The surface this binder covers is a mostly helical patch on a bacterial transcriptional regulator of the XRE family, where nonpolar side chains lie beside histidines and positively charged residues.

Target sequence: MIKNKLSIMMGVRKMNMAELARLAGLSHVAVFRIYHNKTKTIELETINKLCYALDCKIQDIFEYIPD

Starting design, an 86-residue minibinder: SSEKEKEANVKEMYKILAKVETMSTKEILKQAEKFEKKGQNMAAALLREIAREKKKGPGSKRHKAAIREFEEFVNLSQEILDEKNQ

This is the structural model for those sequences.
Amino acid sequence: MIKNKLSIMMGVRKMNMAELARLAGLSHVAVFRIYHNKTKTIELETINKLCYALDCKIQDIFEYIPD
Amino acid sequence: SSEKEKEANVKEMYKILAKVETMSTKEILKQAEKFEKKGQNMAAALLREIAREKKKGPGSKRHKAAIREFEEFVNLSQEILDEKNQ
């Protein structure tokens, strides 16, 4: 399973969803969907923008946990 | 914020959504400030985006797109509430 740790990473950076959307250059709704697990897919470019804005690695946001 | 407050906020957002296309930029920004004071930063940012695009071009493609983004946010907020209130 993929654990969504976006909220954790935002907490580490003291960044709310509106600030993250602005800094990442993502739509507010796109960030809101990811934050609340309301999307089935995420483009690699979107992941790149999130990692840039949060100054982190992919695994800090999306962690694979074997079943 | 309490579950009752969340319900009231979403109801208020729907009321704004119903009239936001014809609201003045001053009134839209007043509503954005009201939500920001409640800690509703996403609602505030989306309303400010609507006001910004309305000022640039009332009825423009970008103005209407900003309204659609607010509508999508409000609908998702209601959906999240419904999941908690089963």

Every structure and binding outcome here is computed rather than measured. The target's patch comprises M17, A18, H28, V29, F32, R33 and H36 in helices, plus N16 and K38 in loops. The binder meets it with helices 3 and 4, and all residues numbered 41 or higher are the binder's. Each substitution is made in the best design so far, called the working design, and judged against it.

The first design, E69I, replaces a helix 4 glutamate that rests against the target's V29 and hydrogen-bonds to the backbone of H28 and V29. E69I makes predicted binding much weaker. No reliable bound arrangement emerges, perhaps because an isoleucine side chain cannot make those hydrogen bonds.

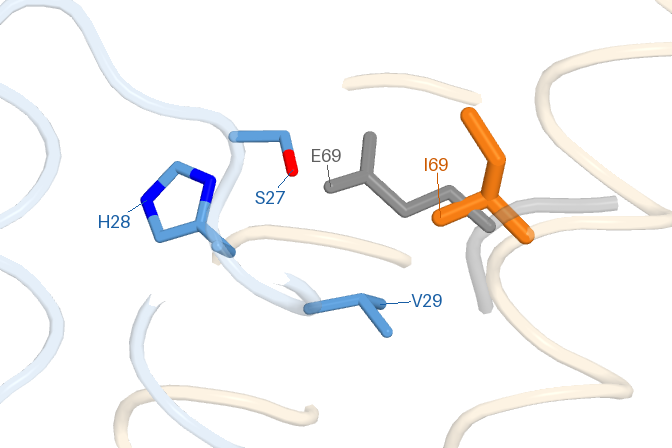
E69I beside target S27, H28 and V29, with the old side chain gray, the new one orange and target residues blue. In every panel, a dashed line is a polar contact in that particular model; the text follows the consensus of the predictions, so the two can differ.

M42V shortens a helix 3 side chain that touches the target's M17, A18 and H28. With it present, the binder's hold is predicted to tighten, and M42V joins the working design. Valine keeps only M17, while the binder's N41 gains contact with N16. The smaller residue may let this stretch settle more comfortably.

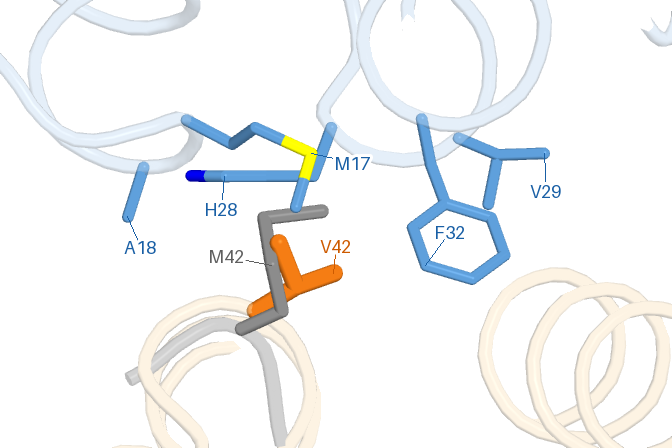
M42V with target M17, A18, H28, V29 and F32.

Next door, N41P replaces an asparagine that touches the target's N16 and A18 and hydrogen-bonds to the A18 backbone. This variant is expected to associate about as readily as the working design and is not kept. Proline retains only N16, but its rigidity may offset the lost bond.

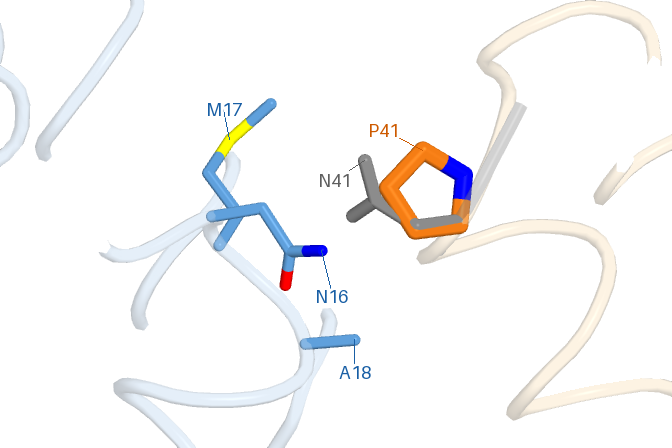
N41P with target N16, M17 and A18.

I80L reshapes a helix 4 side chain lying against the target's F32 and H36. Modelled binding stays about where it was, so I80 remains. Leucine keeps both partners and picks up K38, which the binder's L76 gives up, apparently an even trade.

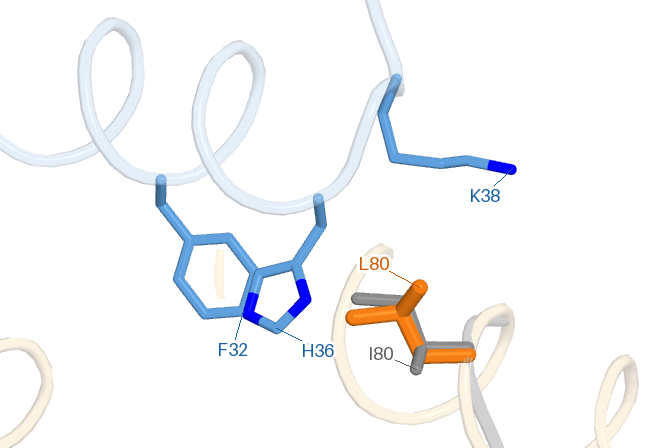
I80L with target F32, H36 and K38.

N41L puts leucine where asparagine meets the target's N16 and bonds to the A18 backbone. The prediction classes it as affinity-reducing. Like proline, leucine touches only N16, so contacts alone do not separate them. It may lose the bond without offering any compensating rigidity.

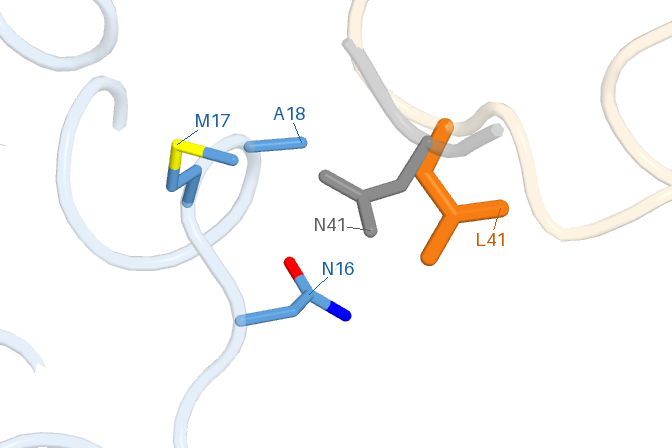
N41L with target N16, M17 and A18.

A45L enlarges a helix 3 alanine that sits against the target's H28. It makes computed binding far weaker. The binder can no longer be placed with confidence, suggesting that there is too little room here for leucine.

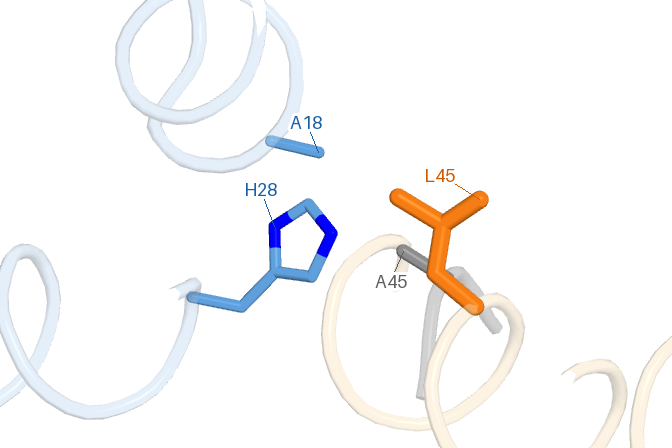
A45L with target A18 and H28.

On helix 4, E72Y replaces a glutamate that touches the target's V29 and forms a salt bridge, a pairing of opposite charges, with R33. With tyrosine present, the predicted grip holds about steady, and E72 stays. Tyrosine contacts both residues and hydrogen-bonds to R33, while the binder's V42 reaches H28. These gains plausibly balance the lost bridge.

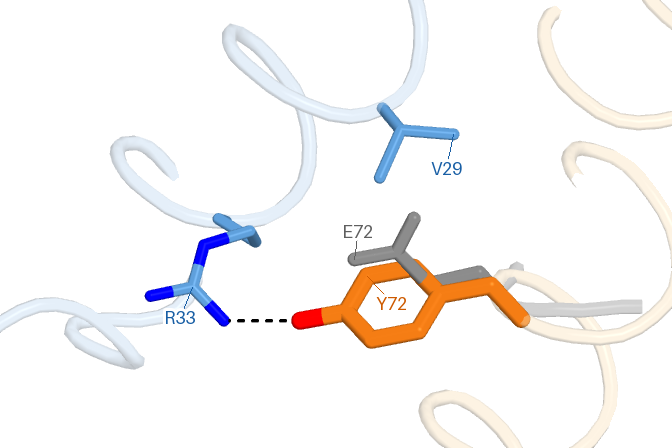
E72Y with target V29 and R33.

E69L revisits a glutamate that, in the working design, simply leans on the target's V29. The variant is predicted to associate less readily. Leucine only grazes V29. Taken with E69I, this suggests that the position suits a polar side chain better than a branched hydrocarbon.

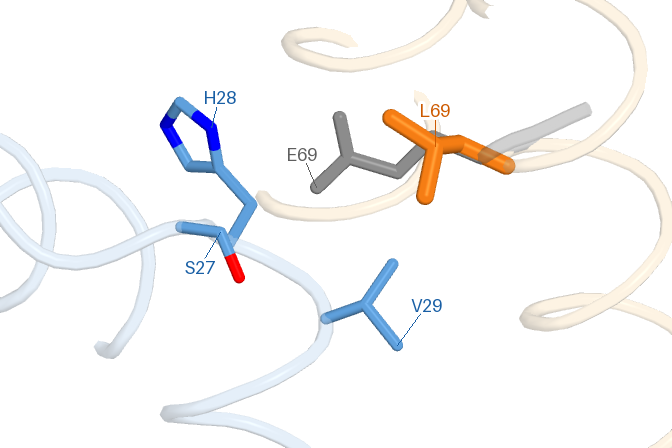
E69L with target S27, H28 and V29.

F73M exchanges a helix 4 aromatic ring, set against the target's F32, for a flexible chain. Modelled binding gets better, and F73M is carried forward with M42V. Methionine still meets F32, the binder's V42 now does too, and E79 reaches the target's K38, although E69 leaves V29. Methionine's flexibility may let both helices fit around F32.

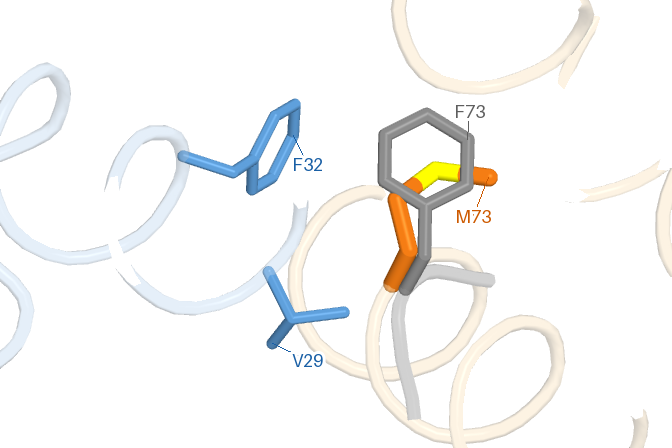
F73M with target V29 and F32.

L76Y alters a helix 4 leucine nestled among the target's F32, R33 and K38. With this substitution, the hold is expected to loosen sharply. Tyrosine keeps those partners and adds a hydrogen bond to R33, but the binder's E72 loses V29 and E79 loses K38. The bulky ring probably displaces its neighbors, costing more than the new bond repays.

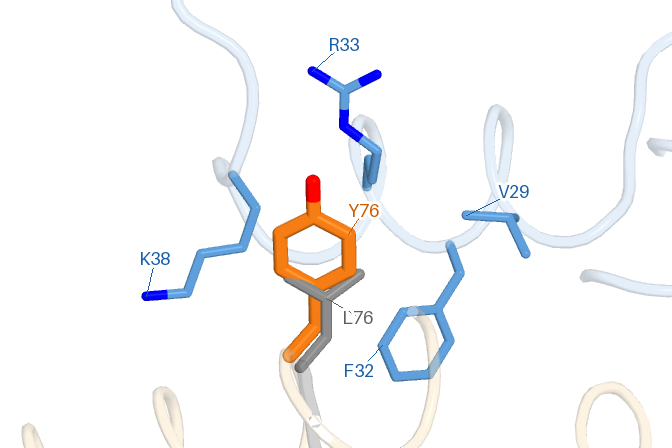
L76Y with target V29, F32, R33 and K38.

A45T places a small, branched, polar residue where alanine meets the target's H28. It is computed to reduce affinity. Threonine still touches H28, but the binder's L46 no longer does, while I80 gains K38. Even modest extra bulk seems to disturb the fit around H28.

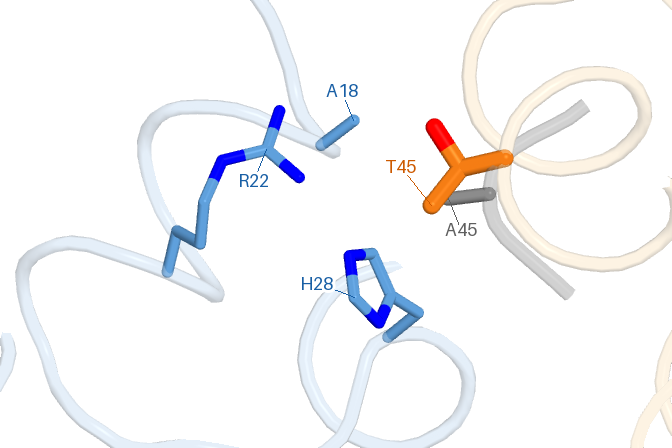
A45T with target A18, R22 and H28.

N41D puts a negative charge on a nearly unchanged shape, where asparagine contacts the target's N16 and A18 and bonds to the A18 backbone. N41D makes predicted binding stronger and enters the working design. Aspartate preserves those interactions and adds a hydrogen bond to the M17 backbone. Both of its side-chain oxygens can accept bonds from backbone NH groups, which likely explains the gain.

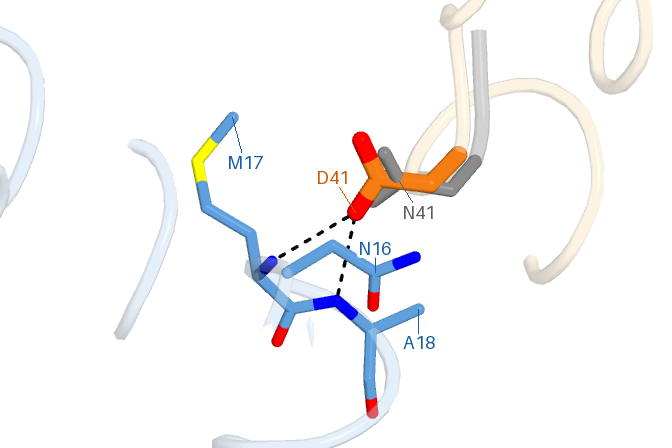
N41D with target N16, M17 and A18.

I80H substitutes a polar ring for the isoleucine against the target's F32 and H36. With histidine there, the modelled hold loosens greatly. It abandons both partners and only brushes K38. The binder's E79 also loses its salt bridge to K38, though L46 and E69 gain V29. This spot appears to need nonpolar packing.

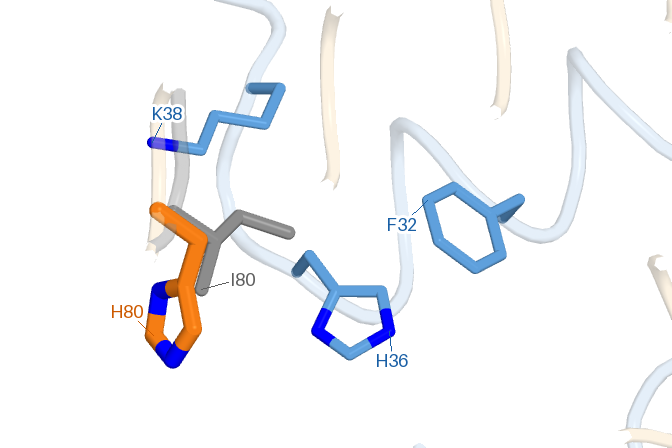
I80H with target F32, H36 and K38.

E72K reverses the charge of the glutamate that touches the target's V29 and pairs with R33. The variant is predicted to associate about as readily as the working design and is set aside. Lysine keeps V29 without the bridge, and the binder's E69 regains V29. As with E72Y, the bridge to R33 looks dispensable.

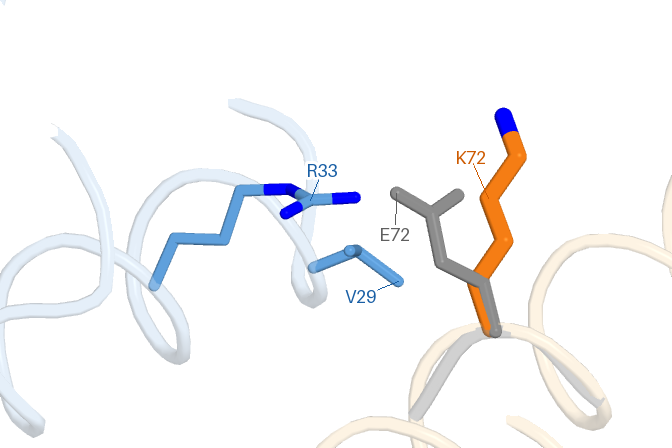
E72K with target V29 and R33.

E79R reverses another helix 4 charge, this one paired with the target's K38. Here computed binding gets far worse. Arginine finds no lasting partner on the target and is probably repelled by K38. Two salt bridges in one interface can evidently differ greatly in worth.

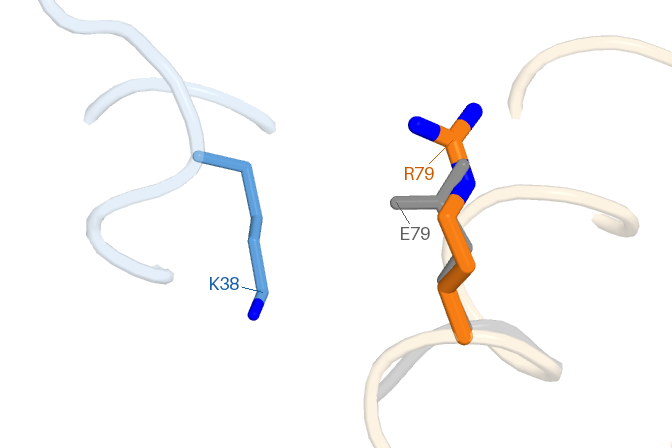
E79R with target K38.

D41W brings a large aromatic residue to where aspartate touches the target's N16 and A18 and bonds to the M17 and A18 backbone. The prediction marks it as lowering affinity. Tryptophan touches only N16 and, like leucine, seems to offer nothing in return for the lost hydrogen bonding.

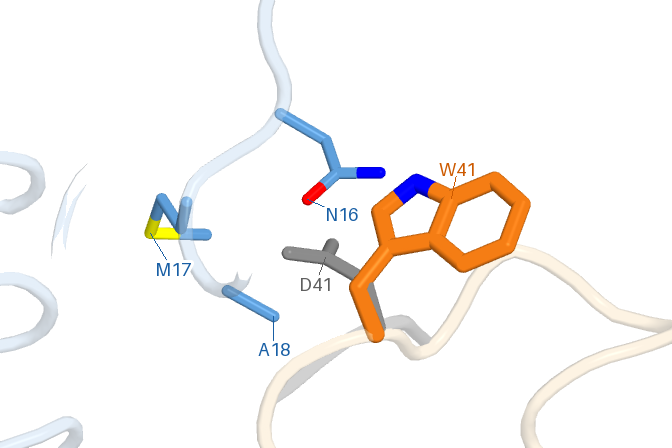
D41W with target N16, M17 and A18.

I80L is tried again, now alongside F73M and N41D, with isoleucine still against the target's F32 and H36. It leaves predicted binding essentially no different and is not adopted. Leucine keeps H36 and trades F32 for K38, so a similar nonpolar side chain seems able to shift here at little cost.

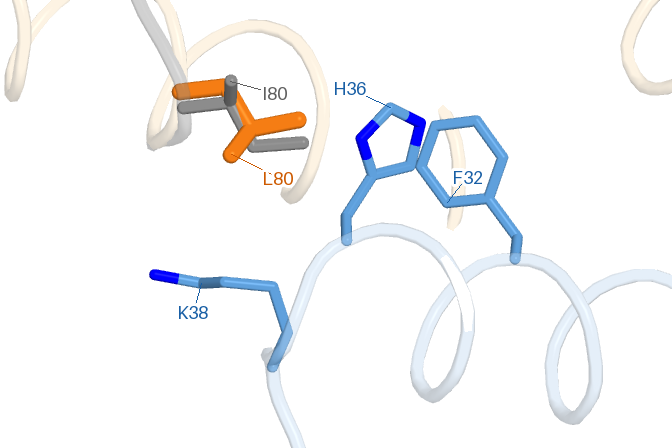
I80L with target F32, H36 and K38.

The best design overall is N41D+M42V+F73M, which has a confidently modelled interface and is predicted to bind far better than the starting design.

Final sequence: SSEKEKEANVKEMYKILAKVETMSTKEILKQAEKFEKKGQDVAAALLREIAREKKKGPGSKRHKAAIREFEEMVNLSQEILDEKNQ

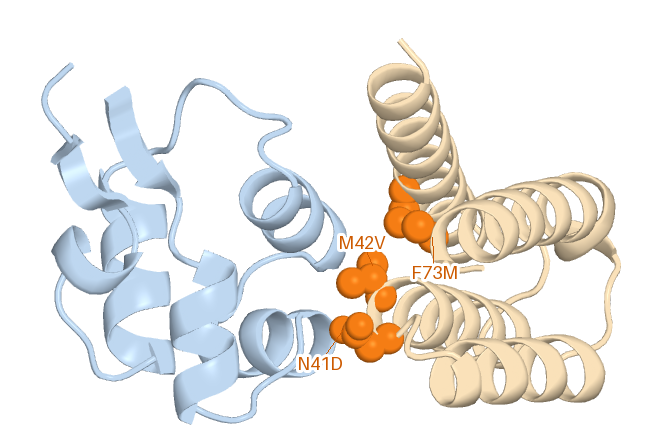
The whole final complex, with the target pale blue, the binder pale orange and the N41D+M42V+F73M side chains as orange spheres.

On the binder's helix 3, the predictions favor compact side chains: aspartate at 41 to bond with the target's M17 and A18 backbone, valine at 42 against M17 and F32, and alanine at 45, which shares H28 with L46. On helix 4 they favor nonpolar, nonaromatic residues around the target's F32, namely methionine at 73, leucine at 76, and isoleucine or leucine at 80, which also covers H36. Glutamate is preferred at 79 to pair with the target's K38. The binder's E83 pairs there too but is untested, while position 72 tolerates tyrosine or lysine.

The predictions disfavor leucine or tryptophan at 41, added bulk at 45, branched hydrocarbons at 69, tyrosine at 76, a positive charge at 79 and histidine at 80.